Researcher: The target is a GntR family transcriptional regulator from Bacillales, possibly just one domain of it, and the binder is a nanobody, numbered sequentially along its chain.

Target sequence: MLELTPNLNVNSKKALYVQLYEYIKKEIKDGSIVPFTKLPAKRKLAIHLQVSKNTVEAAYEQLLAEGYIESISRKGYFVCKIEQMLFCMQD

Starting design: QVQLVESGGGSAQPGGSLRLSCAVSGSLSGLAKMGWFRQAPGKQRELVARINKALNLINYADSVKGRFTISRDNGWNTVYLQSNSLKPEDSAVYYCNVIIFNKNTLRVEKYWGQGTQVTVSS

Structure prediction before any mutation:
């Protein structure tokens, strides 16, 4: 099971969703999270990190828009392979 | 709010060329991807070419590789599709597409132009 351990700071000027997004993005880009890895369900991750579901949703939405992850209907969110990012179609 | 206006469509002979342009106005904050799709009568809309700004990657449909080139200006206010060695099967309405992560609503937004017709004689 993928374990995400961001150091989220509620006192930072940077919104929590940005902090979470930047953490996941960095882990993908440096290979700590490998392609095709399933990210945690949004609600489960929100509980684990003690943040709102909206925080996780915003982070995941930005990762989707930028092509780092894809949504597979009824299966969840998966990390894209960088050389195949444009083929990780969100629609 | 983003608006897209395509131009440069028209008629061509087989082997000819057309250059499509898409003028983009409005806020580009959160811009993630820009691209071209096309739809022929009776067919589903298909990806032609796309620039992923976040990843600095460009991708083409197999059917247009080596013949079409996507590009943009430095400000991302215009995206182009240079369409060379045109074939009758390239005939379609071509649509510009922009994908933005809206930092205010925290939602992905997809914008489409009105389309421009490309017709290649058979």
């Amino acid at each position: 099971m993928l374990e995400l351990t961001p150091n989220l700071n509620v006192n930072s000027k940077k919104a929590l969703y940005v902090q979470l997004y930047e953490y996941i993005k960095k882990e993908i880009k440096d290979g700590s999270i490998v392609p095709f890895t399933k990210l945690p369900a949004k609600r489960k991750l929100a509980i684990h990190l003690q943040v709102s579901k909206n925080t996780v949703e915003a982070a995941y939405e930005q990762l989707l828009a930028e092509g780092y992850i894809e949504s597979i209907s009824r299966k969840g969110y998966f990390v894209c392979k960088i050389e195949q990012m444009l083929f990780c179609m969100q629609d | 709010q983003v608006q897209l206006v395509e131009s440069g469509g028209g008629s061509a002979q087989p082997g000819g060329s057309l250059r499509l342009s898409c003028a983009v106005s409005g806020s580009l904050s959160g811009l993630a991807k820009m691209g071209w799709f096309r739809q022929a009568p009776g067919k589903q809309r298909e990806l032609v070419a796309r620039i992923n700004k976040a990843l600095n990657l460009i991708n083409y449909a197999d059917s247009v590789k080596g013949r079409f080139t996507i590009s943009r200006d430095n400000g991302w206010n215009t995206v182009y599709l240079q369409s060379n060695s045109l074939k009758p099967e390239d005939s379609a309405v071509y649509y510009c597409n922009v994908i933005i992560f809206n930092k205010n609503t925290l939602r992905v937004e997809k914008y489409w132009g009105q389309g421009t017709q490309v017709t290649v004689s058979s």

How does the starting design sit?

Modeller: The structures and binding outcomes here are all computational estimates, and none has been measured. The nanobody's CDR3 lies against a helical surface of the target, with Phe101 on Tyr17, Glu61 and Gln62, Leu106 on Tyr17 and Ala58, and Val108 on Glu61 and Ala65. In CDR1, Ala32 rests against the target's Ala65 and Glu66. From CDR2, Asn52 hydrogen-bonds to the backbone of that glutamate and Ala54 leans on it, while Leu55 reaches the target's loop residues Tyr68 and Met85, and Asn59 meets its Phe87.

Researcher: The first step combines L55P in CDR2 with L106I in CDR3. What happens?

Modeller: The pair is predicted to destabilize the complex severely. The leucines covered the target's Tyr68 and Met85 on one side and Tyr17 and Ala58 on the other, and the variant has no reliable placement. Proline restricts the backbone and isoleucine branches close to it, so either could spoil the fit.

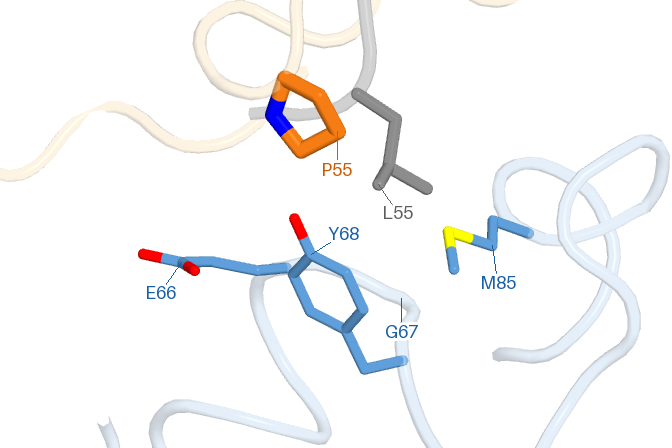
L55P near the target's Tyr68 and Met85, with the old side chain gray, the new one orange and target residues blue. Only one of the repeated predictions is pictured each time, with dashes for its possible hydrogen bonds; the text counts only contacts that most of the models share.

Researcher: What about N59M in CDR2 with V108A in CDR3?

Modeller: That comes out ahead in the prediction and becomes the running best. Met59 gives up asparagine's contact with the target's Phe87. Ala108 stays against the target's Ala65, and its backbone now hydrogen-bonds to Glu61. A smaller side chain may let the loop approach the helix, though neither replacement can be credited separately.

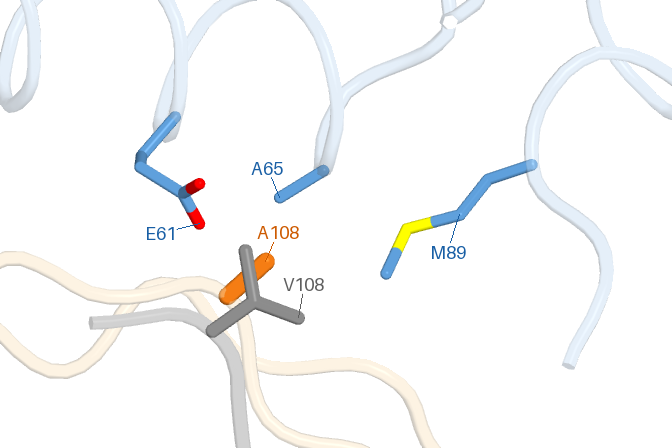
V108A beside the target's Glu61 and Ala65.

Researcher: Building on that, R50V in CDR2 and L106N in CDR3?

Modeller: These are predicted to be highly damaging. Arg50 had no lasting contact with the target, whereas Leu106 lay on its Tyr17 and Ala58, and no dependable binding mode remains. A polar amide plausibly suits that nonpolar patch poorly, but the change at 50 could also matter.

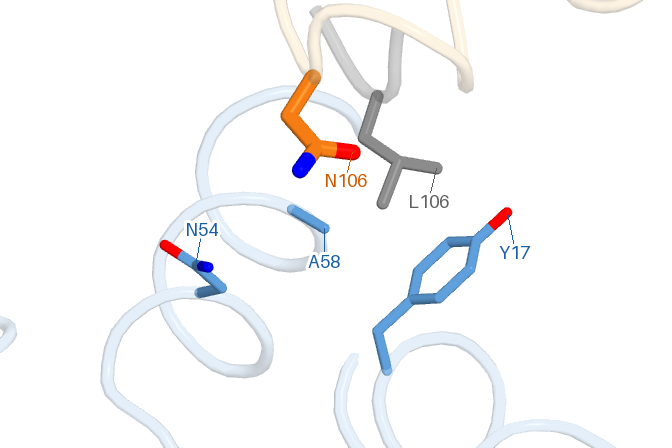
L106N with the target's Tyr17 and Ala58.

Researcher: How do I51Y in CDR2 and R107Y in CDR3 fare?

Modeller: They come out behind the running best in the prediction. Position 51 makes no sustained target contact with either side chain, and 107 only grazes the target's Glu61 before and after. The contacts don't explain the loss, although removing a positive charge near a glutamate might contribute.

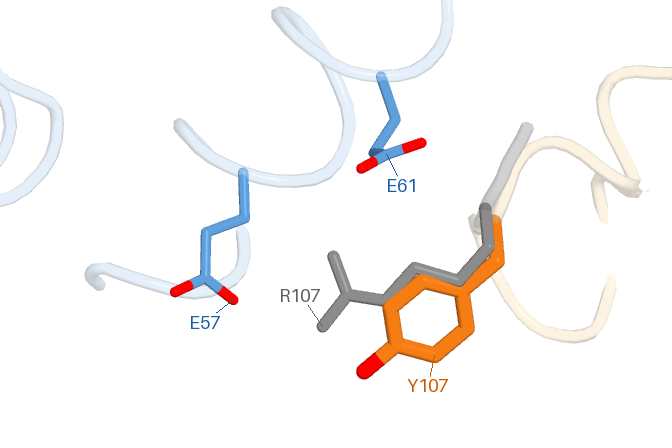
R107Y near the target's Glu57 and Glu61.

Researcher: And the CDR2 neighbours, A54S and L55N?

Modeller: Together they are predicted to destabilize the complex greatly. Ala54 sat against the target's Glu66, and Leu55 against Tyr68 and Met85. With both made polar, the nanobody finds no convincing position, which suggests that this stretch relies on nonpolar contact.

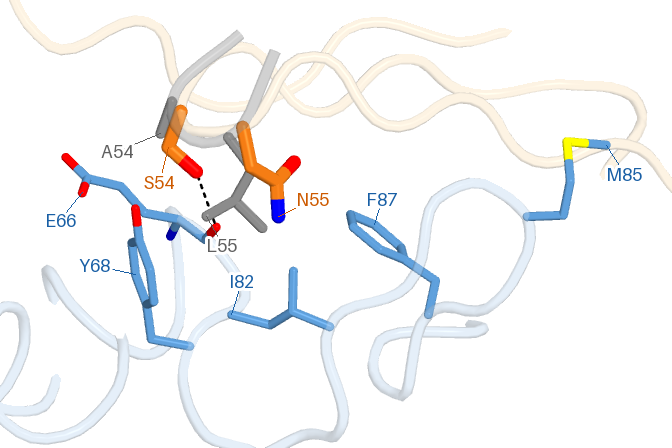
A54S and L55N by the target's Glu66, Tyr68 and Met85.

Researcher: What does K33R do alone in CDR1?

Modeller: It is predicted to stabilize the complex, and it joins the running best. Lysine only brushed the target from Leu64 to Gly67. Arginine hydrogen-bonds to the backbone of Leu64 and Ala65 and lies against Gly67, as the nanobody shifts position. Its broad guanidinium group probably suits the carbonyl oxygens exposed where the helix ends.

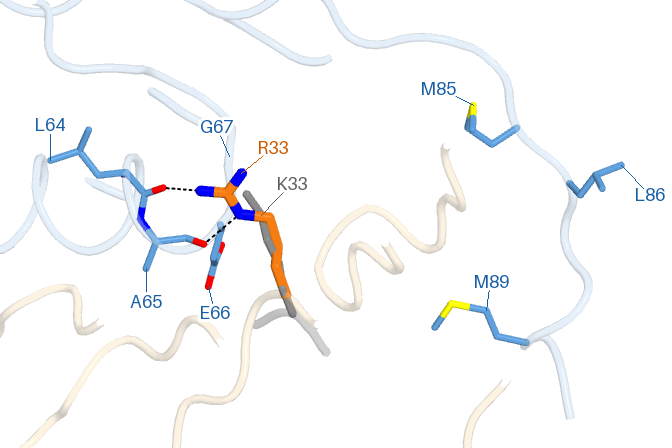
K33R alongside the target's Leu64, Ala65 and Gly67.

Researcher: Then L55Q, in CDR2?

Modeller: This replacement comes out behind in the prediction. Leucine rested on the target's Tyr68; glutamine keeps that contact, hydrogen-bonds to the tyrosine and also reaches Lys29. However, the binder's Ala54 leaves the target's Glu66, and its Leu57 trades Met85 for Ile82. The new bond apparently fails to repay the rearrangement and the lost hydrophobic character.

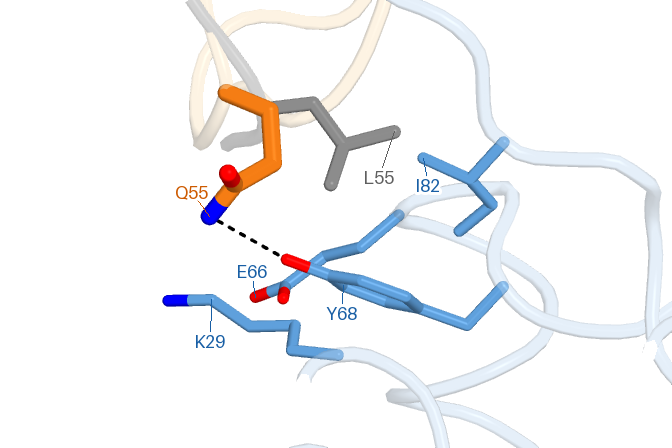
L55Q with the target's Lys29 and Tyr68.

Researcher: Suppose the step is N56T in CDR2 plus A108N in CDR3?

Modeller: The prediction puts it far behind. Asn56 skimmed the target's Met89, while Thr56 forms a backbone hydrogen bond to Gln84. Asn108 hydrogen-bonds to the target's Glu61, including its backbone, and still meets Ala65. But the nanobody moves, its Leu57 losing Met85 and its Arg107 losing Glu61. A larger residue at 108 may be displacing it, though the pairing leaves that uncertain.

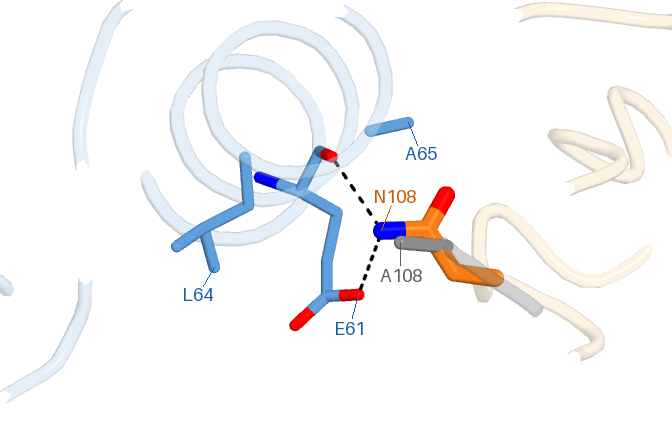
A108N next to the target's Glu61 and Ala65.

Researcher: What is the effect of F101G in CDR3?

Modeller: It is predicted to be severely damaging. The phenylalanine ring spanned the target's Tyr17, Glu61 and Gln62, and without it no trustworthy arrangement emerges. Glycine removes that contact surface and loosens the loop, so the ring looks like an anchor.

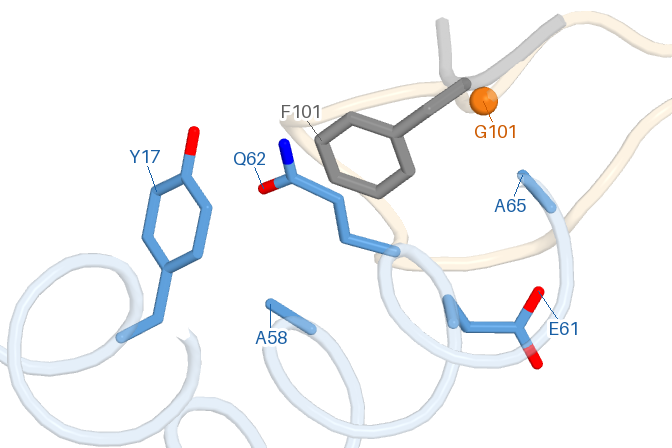
F101G, laid onto the earlier design's pose, with the target's Tyr17, Glu61 and Gln62.

Researcher: And L106V, in the same loop?

Modeller: A large destabilization of the complex is predicted. Valine touches the target's Tyr17 and Ala58 just as leucine did, so the contact partners alone don't account for it. Leucine's particular shape may fill the patch better; being hydrophobic does not seem to be enough.

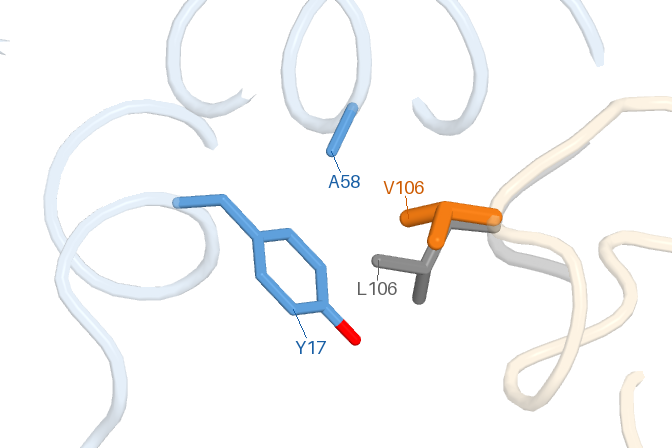
L106V against the target's Tyr17 and Ala58.

Researcher: How about M59E in CDR2 with F101Y in CDR3?

Modeller: That comes out well behind in the prediction. Glu59 loses methionine's faint contact with the target's Met85. Tyr101 keeps the ring's partners, adds Ala65 and hydrogen-bonds to the backbone of the target's Ala58. Those contacts give no clear cause, but burying a hydroxyl or adding negative charge near an acidic surface could be costly.

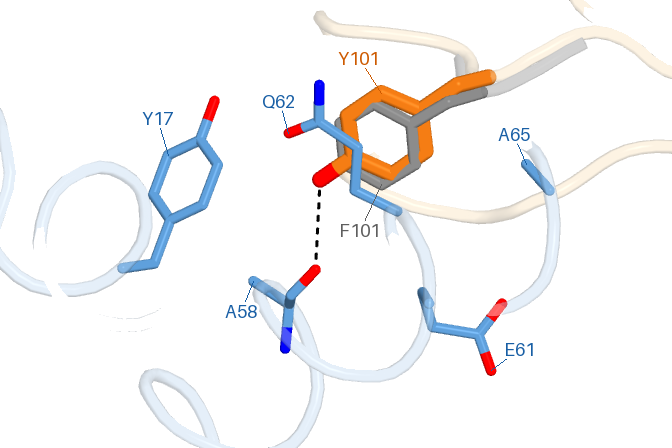
F101Y among the target's Tyr17, Ala58, Glu61, Gln62 and Ala65.

Researcher: What happens with R50E and L57R, both in CDR2?

Modeller: The combination is predicted to be advantageous, and both carry forward into the running best. Position 50 forms no persistent target contact either way. Leu57 lay on the target's Met85, whereas Arg57 lies along Ile82 and hydrogen-bonds to its backbone. Arginine offers a long nonpolar stem and a donor tip, which may suit this loop, but Glu50 could be helping indirectly.

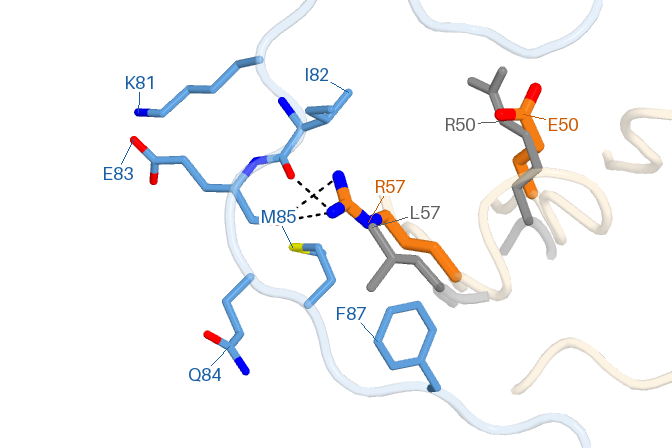
L57R and R50E near the target's Ile82 and Met85.

Researcher: From there, L55F in CDR2 and L106T in CDR3?

Modeller: They are predicted to destabilize the complex. Leu55 now sits on the target's Tyr68 and Ile82, and phenylalanine extends that to Gly67 and Met85. Thr106 retains the target's Tyr17 and Ala58 but is smaller and more polar than leucine. A loss there could outweigh the ring's wider reach, or the ring itself may fit less well.

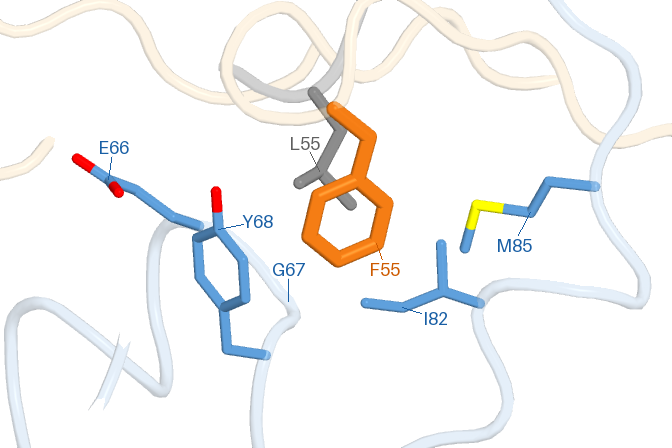
L55F with the target's Gly67, Tyr68, Ile82 and Met85.

Researcher: And A54R in CDR2 together with L106M in CDR3?

Modeller: This step is predicted to be very damaging. Arg54 keeps alanine's contact with the target's Glu66 and adds a salt bridge to it, while Met106 still meets Tyr17 and Ala58. The binding position shifts, perhaps to accommodate arginine's bulk or methionine's different shape. The salt bridge does not rescue the pair.

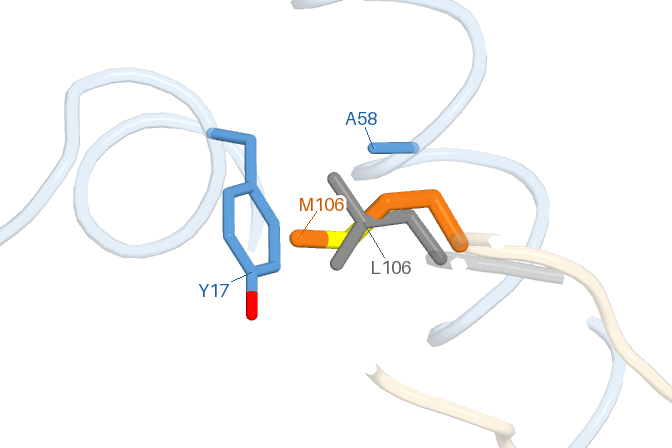
L106M by the target's Tyr17 and Ala58.

Researcher: What of A32G in CDR1 with I99R in CDR3?

Modeller: The prediction places them behind the running best. Ala32 nestled against the target's Ala65 and Glu66, and Ile99 against Ala65. Glycine only grazes its old partners, and arginine lightly touches Ala65 and Glu70. The nanobody shifts and its Ala108 gains side contact with the target's Glu61, but the looser nonpolar cover over Ala65 probably matters more.

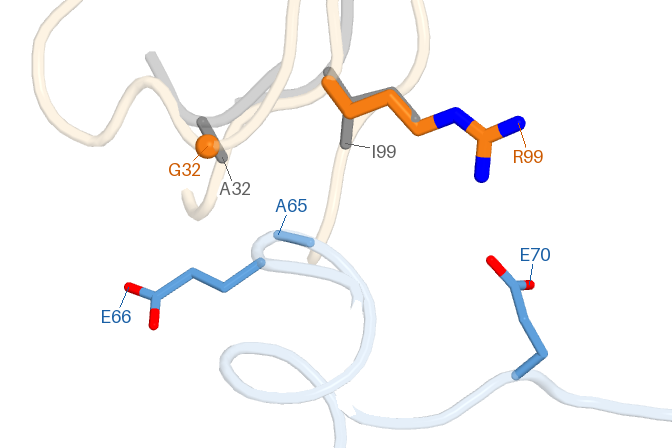
A32G and I99R around the target's Ala65, Glu66 and Glu70.

Researcher: How do R33K in CDR1 and R57K in CDR2 compare?

Modeller: They are predicted to destabilize the complex strongly. Lys33 touches the target's Met89 instead of bonding to the backbone of Leu64 and Ala65. Lys57 stays against the target's Ile82 but loses the hydrogen bond, while the binder's Leu55 picks up Met85. Charge is unchanged, so arginine's hydrogen-bonding geometry is the likely difference, consistent with K33R alone.

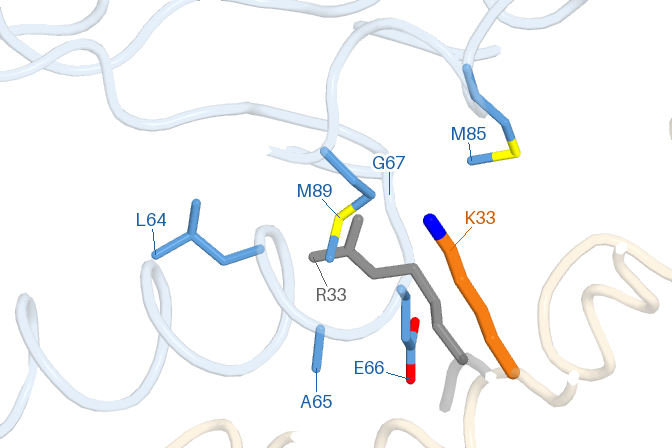
R33K with the target's Leu64, Ala65 and Met89.

Researcher: And F101I with L106Y, both in CDR3?

Modeller: These come out far behind in the prediction. Phe101 and Leu106 shared the target's Tyr17 and covered the neighbouring helix, and the variant has no credible docked position. Exchanging the aromatic and aliphatic roles presumably disrupts their fit, though their separate effects are unknown.

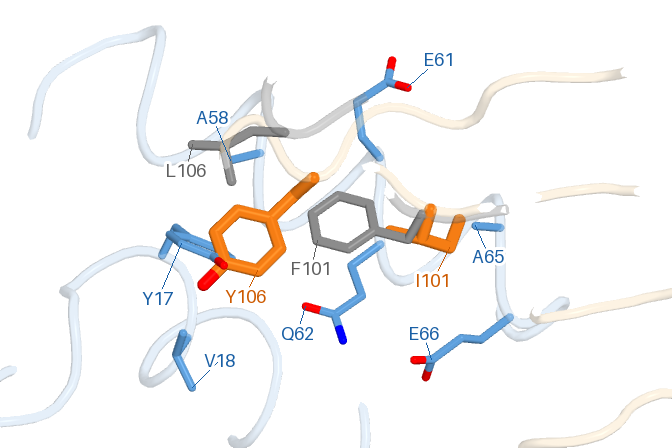
F101I and L106Y, laid onto the earlier design's pose, near the target's Tyr17, Ala58, Glu61 and Gln62.

Researcher: Which design is best overall?

Modeller: The one carrying K33R, R50E, L57R, N59M and V108A. It comes out far ahead of the start in the prediction, with a confidently modelled interface.

Final design: QVQLVESGGGSAQPGGSLRLSCAVSGSLSGLARMGWFRQAPGKQRELVAEINKALNRIMYADSVKGRFTISRDNGWNTVYLQSNSLKPEDSAVYYCNVIIFNKNTLRAEKYWGQGTQVTVSS

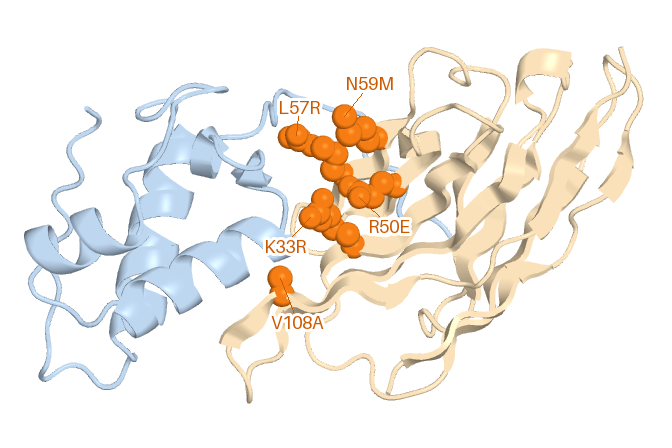
The whole final complex, with the target pale blue, the binder pale orange and side chains that differ from the start as orange spheres.

Researcher: So what does this target want from a binder?

Modeller: The predictions favor close nonpolar contact around the target's Tyr17 and the helix from Ala58 to Glu66. The binder supplies it with an aromatic Phe101 and with Leu106, for which no variant tried does as well. Ala32 and Ile99 cover the target's Ala65, small Ala54 and Ala108 sit close to the helix, and Leu55 provides a hydrophobic partner for the target's Tyr68 and Ile82.

They also favor hydrogen bonds to the target's backbone: Arg33 to Leu64 and Ala65, Asn52 to Glu66, and Arg57 to Ile82. Of these, only Arg33 has a predicted benefit shown in isolation. Glu50 and Met59 arrive in pairs and have no demonstrated role of their own.

The predictions argue against removing the ring at 101, shortening 106, making 55 polar or exchanging the arginines at 33 and 57 for lysines. Paired steps also suggest caution about enlarging 54 or 108. An extra hydrogen bond or salt bridge is no guarantee of better predicted binding, especially when the surrounding fit changes with it.